Swapping side chains in an antibody against a Cyclobacteriaceae toxin

The target is a toxin from Cyclobacteriaceae, or possibly one domain of it: MGDYKLSNAAKRDLSSIYEFGIETFGIHQARIYLNKLHKAFLILAENRELGHDVSEFAEGLRRYIFDSHAIFYLPIDSGVFIVRVLGQQMDYKKHIK

The starting binder is an antibody Fv: VH: QVQLVQSGAEVKKPGSSVKVSCKASGGTDDFRRISWVRQAPGQGLEWMGWINPRYGFTNYAQKFQGRVIITADESSNTAYMELNSLKSEDTAVYYCAKTLFYIDYTSFEYIGGGPPIWGQGTMVTVSS VL: DIVLTQTPLSLPVSLGDQASISCRSSQSLLDDDDDDGLHWYLQKPGQSPKLLIYKASKRYSGVPDRFSGSGSGTDFTLKISRVEAEDLGVYFCSQVGDRLETTFGAGTKLELK

Structure prediction before any mutation:
Amino acid sequence: MGDYKLSNAAKRDLSSIYEFGIETFGIHQARIYLNKLHKAFLILAENRELGHDVSEFAEGLRRYIFDSHAIFYLPIDSGVFIVRVLGQQMDYKKHIK
Amino acid sequence: QVQLVQSGAEVKKPGSSVKVSCKASGGTDDFRRISWVRQAPGQGLEWMGWINPRYGFTNYAQKFQGRVIITADESSNTAYMELNSLKSEDTAVYYCAKTLFYIDYTSFEYIGGGPPIWGQGTMVTVSS
Amino acid sequence: DIVLTQTPLSLPVSLGDQASISCRSSQSLLDDDDDDGLHWYLQKPGQSPKLLIYKASKRYSGVPDRFSGSGSGTDFTLKISRVEAEDLGVYFCSQVGDRLETTFGAGTKLELK
């Protein structure tokens, strides 16, 4: 079973998504959405080529669109390394490393 | 090590306003929601509202709707609570409090609930 | 609106006694993850409240194991297995609603006989 690891920036992204979700939609909906993101990370860890190649932002970087967010990750031997989780309307060039 | 430091005690006349400050310090990089809770002498705790300084979202208790204004200055990590049209029953200690929202990324357990971090309190006395 | 009813309002004890404080909610506090959104605070004289128990039964960092929380849904209990002098003060239960609106119980004063 593949694993995922989160960068420090991705951890901060998730915390922001949770806080915003609580304040906008309530705790119940925020937890549901974070659980869906967790499941999406597990799917990527088992299917490392599922996202699109976005090497123009960083070598080897892949992007998987999930609902309102783009998951940026790198394939690694044990699964995937989640680099960022960004809103779809964000300028990715400003937020990628 | 997060600390909330509030402004000093105030004595106010009925009909006036008070604005209490709450400055967060000690190693917080991320935006944090600030809640305001008051306690009249010998009474229980009463939630007034919260603000999310990053987005400016507020939620006020219905009892204080129209009299309370909660604001924040993210650049100084300071939240403010302004209570207008003061009455003697507004005499209380006013607390700011900060809830820690974080995720245990190994178990995906969500921590969020009552605030673990409270300011020292600000006594506001309303008397003629 | 959710109402939290604490009993008793005053609890005289001797040091070393077991103490038990009840909090009842007008609505179930059980969430979709089977966590109860009920929290316990201690306020010592002249101090701000300090979090003891969150999610009905989980001890906050640094809280001694003589404090335990139990219950689910609408009925919750805080127990102190052996009361010490530092445990005296007023205990509040609290719940946080879906949009982070907060309700407190009226408090239970734990005091020496």
């Amino acid at each position: 079973m593949g694993d995922y690891k989160l960068s420090n920036a991705a951890k901060r992204d998730l915390s922001s998504i949770y806080e915003f979700g609580i304040e906008t939609f309530g705790i119940h909906q925020a937890r549901i959405y974070l659980n869906k993101l967790h499941k999406a990370f597990l799917i990527l860890a088992e299917n490392r080529e599922l996202g699109h190649d976005v090497s123009e932002f960083a070598e080897g970087l892949r992007r998987y669109i999930f609902d309102s967010h783009a998951i940026f990750y790198l394939p690694i031997d044990s699964g995937v390394f989640i680099v960022r989780v960004l809103g779809q309307q964000m300028d990715y060039k400003k937020h990628i490393k | 090590q997060v600390q909330l430091v509030q402004s000093g005690a105030e004595v106010k006349k009925p009909g006036s306003s008070v604005k209490v400050s709450c400055k967060a310090s000690g190693g917080t990089d991320d935006f944090r929601r600030i809640s305001w809770v008051r306690q009249a002498p010998g009474q229980g705790l009463e939630w007034m509202g919260w603000i999310n300084p990053r987005y400016g979202f507020t939620n006020y208790a219905q009892k204080f709707q129209g009299r309370v204004i909660i604001t924040a200055d993210e650049s100084s990590n300071t939240a403010y609570m302004e209570l207008n049209s003061l009455k003697s029953e507004d005499t209380a200690v006013y607390y700011c409090a900060k809830t820690l929202f974080y995720i245990d990324y190994t178990s995906f357990e969500y921590i969020g609930g009552g605030p673990p971090i409270w300011g020292q309190g600000t006594m506001v006395t309303v008397s003629s | 609106d959710i109402v939290l009813t604490q009993t008793p309002l005053s609890l005289p004890v001797s040091l070393g006694d077991q103490a038990s404080i009840s909090c009842r909610s007008s609505q179930s506090l059980l969430d979709d993850d089977d966590d109860d959104g009920l929290h316990w605070y201690l306020q010592k004289p002249g101090q701000s409240p300090k979090l003891l128990i969150y999610k009905a039964s989980k001890r906050y960092s640094g809280v001694p194991d003589r404090f335990s929380g139990s219950g689910s849904g609408t009925d919750f209990t805080l127990k102190i297995s052996r009361v010490e002098a530092e445990d005296l003060g007023v205990y509040f239960c609290s719940q946080v609603g879906d949009r982070l609106e907060t309700t407190f119980g009226a408090g239970t004063k734990l005091e020496l006989k």

The site is mostly helical. It takes in target residues Lys11, Leu14 to Ser16, Tyr18 to Phe20, Ile22 to Phe25, Ile27, His28, Leu34, His38 and Phe41, along with Gly26 in a loop and Tyr4 and Leu6 on a strand. Binder residues carry H: for the heavy chain or L: for the light, numbered sequentially along each chain; residues without a prefix are the target's.

Every structure and binding outcome here is computed, and none is measured. Each design is made from the running best and compared with it. At first that is the starting binder, which has no reliably predicted position on the target.

Is binding impaired by H:F31Y? Prediction: No, it is preserved. The swap adds a hydroxyl to an aromatic ring in CDR-H1. The old phenylalanine has no dependable placement to compare with, and H:Tyr31 makes no lasting contact with the toxin, so the hydroxyl seems to have nothing to work on. The starting binder remains the running best.

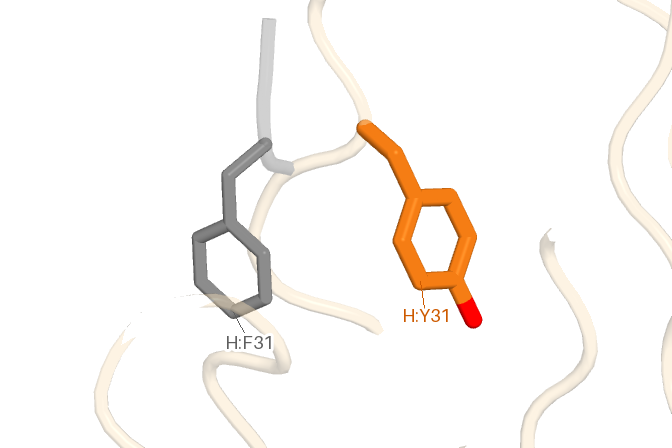
H:F31Y, with the old binder laid onto the new pose and no target residue near enough to draw; close-ups show the old side chain in gray, the new in orange and target residues in blue. Dashes in these pictures mark polar contacts in a single prediction; the discussion ignores those that don't recur across predictions.

Would the H:R54I + H:I103L + H:F108W variant outcompete the running best? Prediction: Plausibly not; they look evenly matched. CDR-H2 loses a positive charge, while CDR-H3 gets a reshaped aliphatic side chain and a larger ring. The binder's placement is uncertain both before and after, so contacts cannot explain the result. The swaps are dropped.

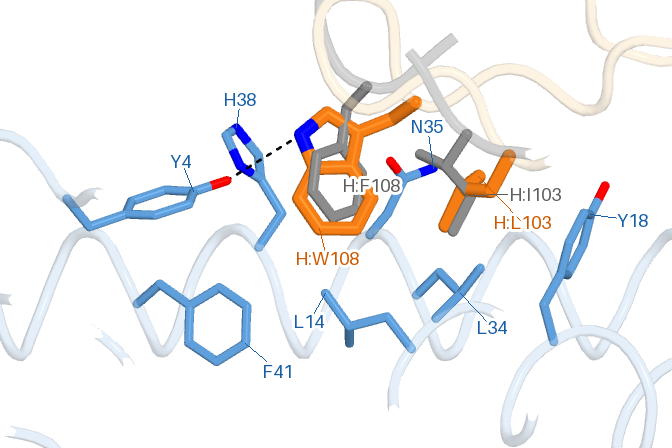
H:F108W and H:I103L, with target Tyr4, Leu14, Tyr18, Leu34, Asn35, His38 and Phe41.

Does the L:D31Y variant bind the target more tightly than the running best? Prediction: Yes, it binds more tightly. The binder now settles into a defined position, with L:Tyr31 of CDR-L1 lying against His28. A tyrosine ring offers a histidine a broad, flat surface that the short aspartate lacks, which may help to seat this loop. This design becomes the running best.

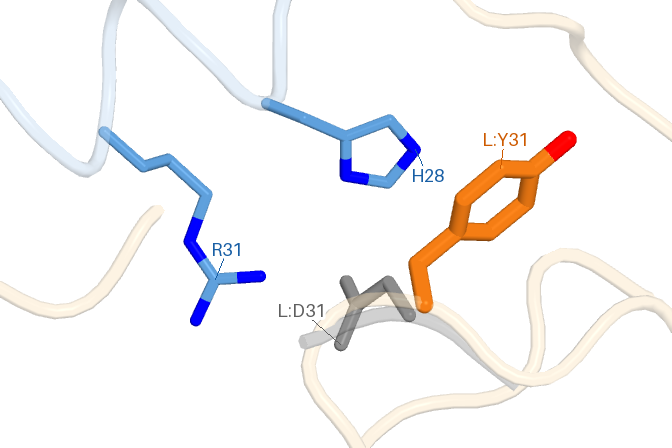
L:D31Y, with target His28 and Arg31.

Is it true that L:R99I would leave binding unaffected? Prediction: No, binding would drop. In the running best, L:Arg99 of CDR-L3 hydrogen-bonds to the backbone of Thr24 and rests against Phe25 and Gly26, where a target helix gives way to a loop. Isoleucine is shorter and has no side-chain hydrogen-bond donor, and with it the model no longer places the binder reliably. Arginine stays.

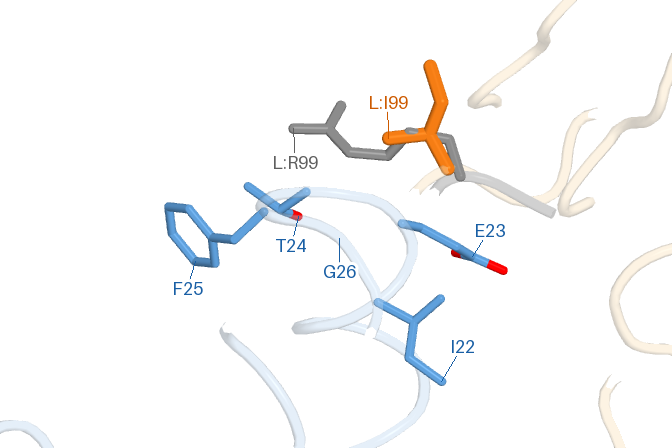
L:R99I, with target Ile22, Glu23, Thr24, Phe25 and Gly26.

Is the L:R99F variant going to bind the target worse? Prediction: Yes, worse. A ring could in principle cover Phe25 and Gly26, but the binder's position again becomes uncertain. Since an aliphatic and an aromatic replacement both lose, the spot probably prefers arginine's mix of reach, flexibility and polarity, which suits the exposed carbonyls at a helix end. The running best is unchanged.

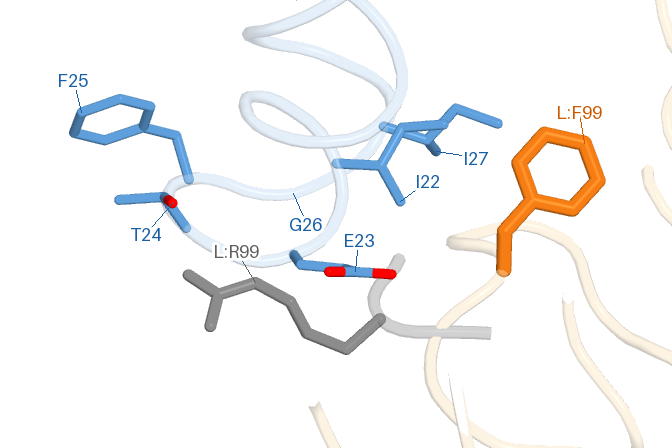
L:R99F laid onto the earlier design's pose, with target Ile22 through Ile27.

Is H:F108I likely to be harmful to binding? Prediction: No, likely neutral. H:Phe108 of CDR-H3 sits against Leu34 and His38, and isoleucine reaches the same residues, so a ring seems dispensable here for now. Elsewhere, the salt bridge to Glu19 passes from H:Arg32 to H:Arg33, H:Phe101 picks up Leu14 and Ser15, and H:Asn52 lets go of Glu23. These trades appear to balance, and phenylalanine is retained.

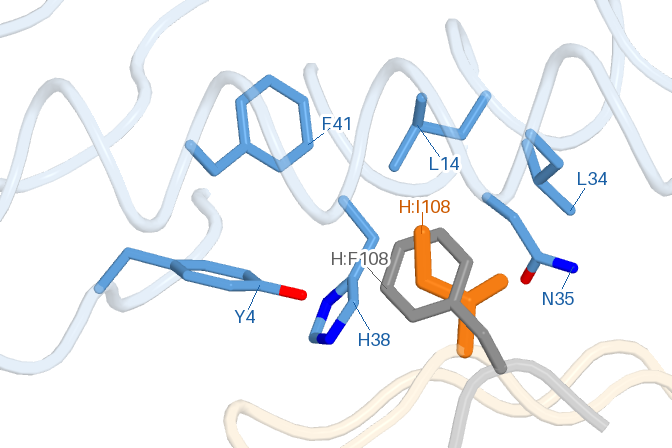
H:F108I, with target Tyr4, Leu14, Leu34, Asn35, His38 and Phe41.

Is binding impaired by H:F101Y + H:F108Q + L:D98W? Prediction: Yes, severely impaired. In the running best, H:Phe101 lies on Tyr18 and Ile22, and H:Phe108 on Leu34 and His38. L:Asp98 nestles against Gly26 and His28, pairs backbone to backbone with Ile27, and also hydrogen-bonds to the main chain of Ile27 and His28. The variant has no dependable placement. Tryptophan may crowd that close polar fit, or the heavy-chain swaps may disturb the packing; this design cannot separate them. None is carried forward.

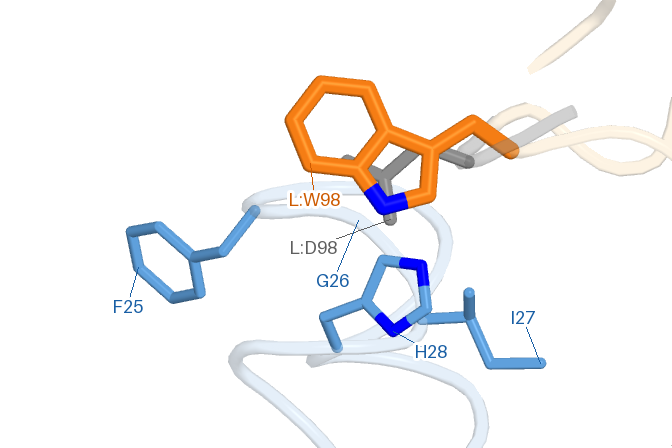
L:D98W, with target Phe25, Gly26, Ile27 and His28.

Would H:F108Q alone outcompete the running best? Prediction: Plausibly not; the two look level. Glutamine gives up Leu34 but stays against His38 and hydrogen-bonds to it and to Asn35, so polar contacts can apparently stand in for nonpolar ones here. H:Asp29 and H:Arg32 also engage Arg12, while the hydrogen bonds from H:Tyr105 to Ser15 and from L:Arg99 to Thr24 disappear, suggesting that neither is essential by itself. The previous design's large loss therefore points to H:F101Y, L:D98W or a combined effect. The running best stands.

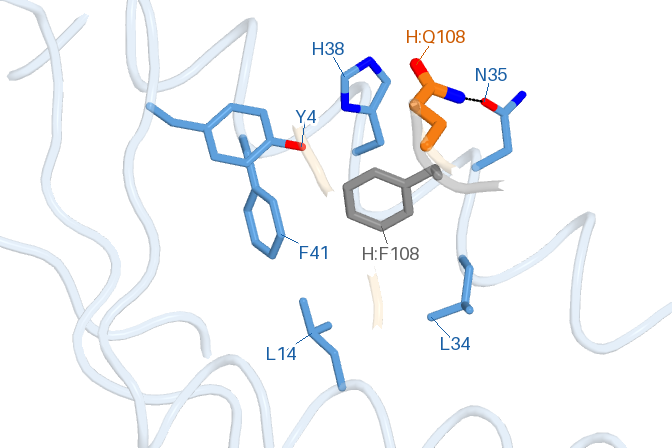
H:F108Q, with target Tyr4, Leu14, Leu34, Asn35, His38 and Phe41.

Does the H:T106S variant bind more tightly than the running best? Prediction: No, binding is essentially unchanged. The swap removes a methyl group from CDR-H3 and keeps the hydroxyl. Neither residue is in stable contact with the target, which fits the lack of effect. Threonine stays.

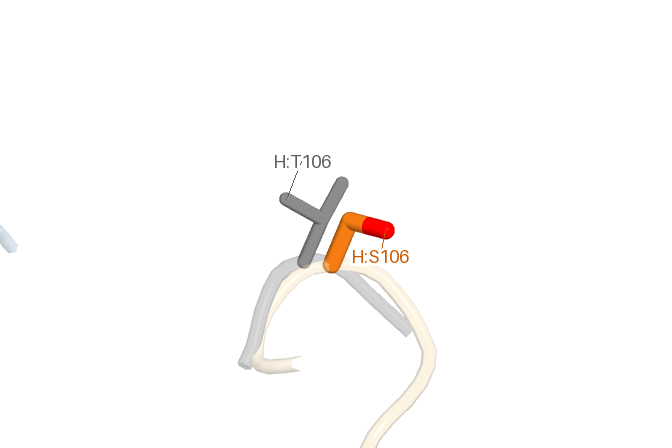
H:T106S, with no target residue near enough to draw.

Is it true that H:Y110V + L:Y31E + L:D98V would leave binding unaffected? Prediction: No, binding would drop. The swaps remove the ring of H:Tyr110 from Tyr18 and Arg31, remove the ring of L:Tyr31 from His28, and take away the carboxylate of L:Asp98 beside the backbone of Ile27 and His28. The binder's position becomes uncertain. Any of these could be responsible, though an acid at L:31 does restore the chemistry of the starting binder. All are discarded.

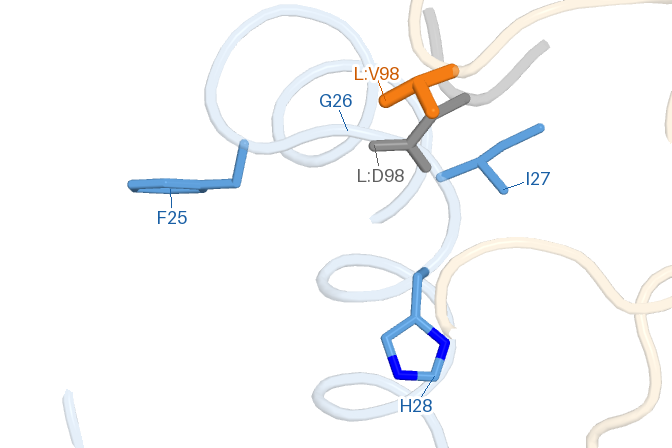
L:D98V, with target Phe25, Gly26, Ile27 and His28.

Is the H:R33F + H:Y55R + H:Y110H variant going to bind the target worse? Prediction: No, better. H:Arg33 gives up its salt bridge to Glu23, and the phenylalanine replacing it lies across Glu19, Ile22 and Glu23. In CDR-H2, where H:Tyr55 only grazes Ser16, Glu19 and Glu23, the new arginine presses against Phe20 and Glu23 and takes over the salt bridge. H:His110 keeps the tyrosine's contacts with Tyr18 and Arg31. Nearby, H:Arg54 gains a salt bridge to Glu19 and H:Trp50 loses touch with Glu23.

The new arrangement plausibly covers more of the helix while still pairing its acids with positive charges, but no single swap can be given the credit. All three enter the running best.

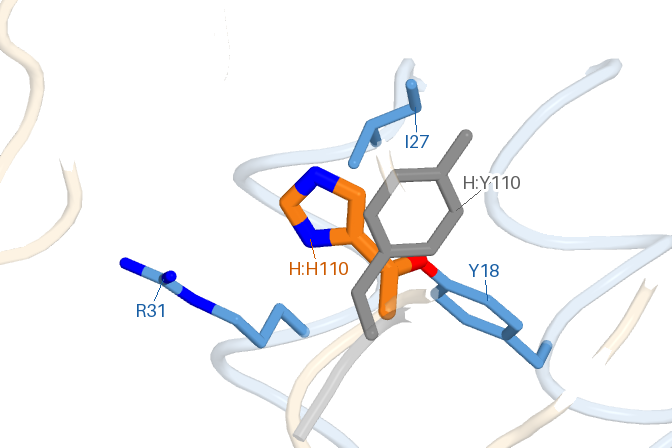
H:Y110H, with target Tyr18, Ile27 and Arg31.

Is H:Y105E likely to be harmful to binding? Prediction: No, likely neutral. H:Tyr105 in CDR-H3 touches Leu6, Lys11 and Leu14 and hydrogen-bonds to the backbone of Lys11. Glutamate instead lies along Tyr4, Lys5 and Leu6 and bonds to the backbone of Leu6, while L:Arg99 gains contact with Gly26. One foothold seems to replace another of similar worth, and tyrosine is kept.

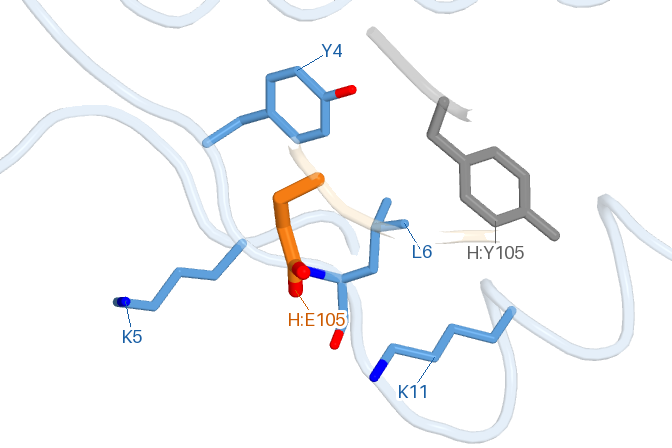
H:Y105E, with the old binder laid onto the new pose and target Tyr4, Lys5, Leu6 and Lys11 drawn.

Is binding impaired by H:E109P? Prediction: Not at all; it is enhanced. H:Glu109 has no lasting contact with the target, whereas proline fits against Leu14, Ser15, Tyr18 and Leu34. A compact nonpolar ring suits this largely hydrophobic patch better than a charge does, and it may also stiffen CDR-H3. H:Ile111 gains Tyr18 and Ile22, and L:Asp98 draws up against Ile27, although H:Tyr105 leaves Leu6 and Lys11. Proline joins the running best.

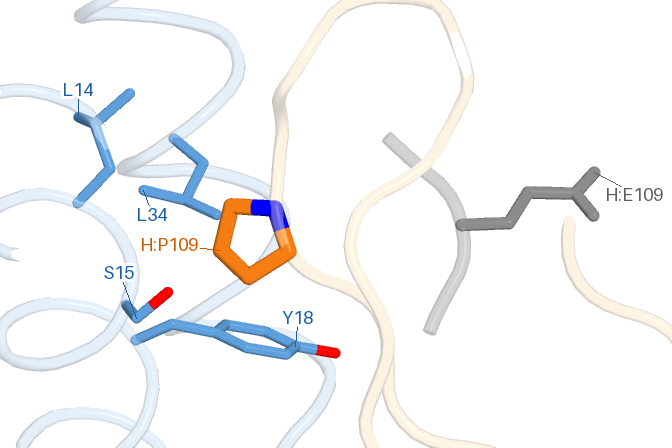
H:E109P, with the old binder laid onto the new pose and target Leu14, Ser15, Tyr18 and Leu34 drawn.

Would the H:H110I variant outcompete the running best? Prediction: No, plausibly it would lose. H:His110 by now only brushes Tyr18, and isoleucine makes no stable contact, so the direct change explains little. However, neighboring H:Pro109 loses Leu14 and Ser15, L:Asp98 loses its packing against Ile27, and L:Lys55 comes close to the like-charged Arg31. A side chain branched next to the backbone may distort a loop that accommodates the flat rings of tyrosine and histidine. Histidine stays.

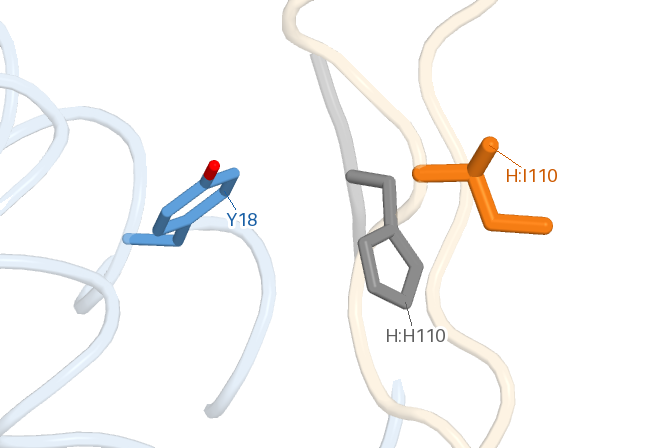
H:H110I, with target Tyr18.

Does the H:S107G variant bind more tightly than the running best? Prediction: Yes, much more tightly. H:Ser107 rests on Lys11, while glycine only skims Leu6, Lys11 and Leu14. H:Phe33 also loses contact with Glu23, and L:Asp98 its packing against His28, so these contacts do not account for the gain. Glycine can adopt backbone angles that other residues resist, and may let CDR-H3 seat H:Phe108 and H:Pro109 with less strain. The swap is kept.

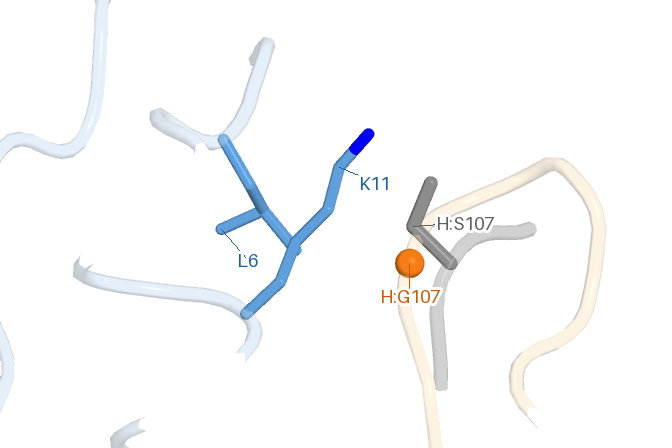
H:S107G, with target Leu6 and Lys11.

That design is the overall best. It carries L:D31Y + H:R33F + H:Y55R + H:Y110H + H:E109P + H:S107G, has a confidently modelled interface, and is predicted to bind far better than the starting binder.

Its sequence is: VH: QVQLVQSGAEVKKPGSSVKVSCKASGGTDDFRFISWVRQAPGQGLEWMGWINPRRGFTNYAQKFQGRVIITADESSNTAYMELNSLKSEDTAVYYCAKTLFYIDYTGFPHIGGGPPIWGQGTMVTVSS VL: DIVLTQTPLSLPVSLGDQASISCRSSQSLLYDDDDDGLHWYLQKPGQSPKLLIYKASKRYSGVPDRFSGSGSGTDFTLKISRVEAEDLGVYFCSQVGDRLETTFGAGTKLELK

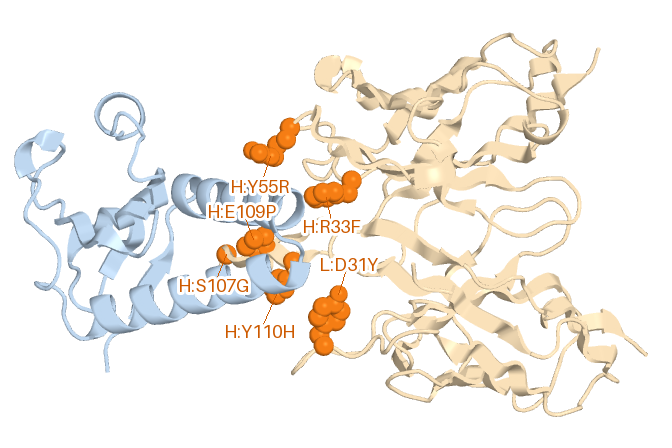
The whole final complex, with the target in pale blue, the binder in pale orange and the side chains that differ from the start as orange spheres.

What does this target want from a binder? On its hydrophobic face, the predictions favor nonpolar side chains from CDR-H3. H:Phe108 ends up among Tyr4, Leu6, Leu14, Leu34, His38 and Phe41, although isoleucine and glutamine serve about equally in an earlier background. H:Pro109, H:Phe101 and H:Ile111 surround Tyr18, and H:Phe33 and L:Leu100 help cover Ile22. Glycine at H:107 and a flat ring at H:110 are favored, probably for the loop shape they allow.

At the acidic Glu19 and Glu23, the predictions favor positive charges and hydrogen-bond donors: H:Arg32, H:Arg54 and H:Arg55 form salt bridges and H:Asn52 adds hydrogen bonds, with H:Trp50 and H:Phe57 lying against Glu23. From Glu23 to His28 they favor polar partners for the target's backbone, supplied by L:Arg99 and L:Asp98. Tyrosine at L:31 helps establish the modelled position, though it is not among the final design's main contacts.

The predictions argue against hydrophobic replacements for L:Arg99, isoleucine at H:110 and a return to acids at H:109 or L:31. Replacing L:Asp98 also looks risky, though that is tried only alongside other swaps. Conservative changes away from the target, as at H:31 and H:106, are expected to offer little.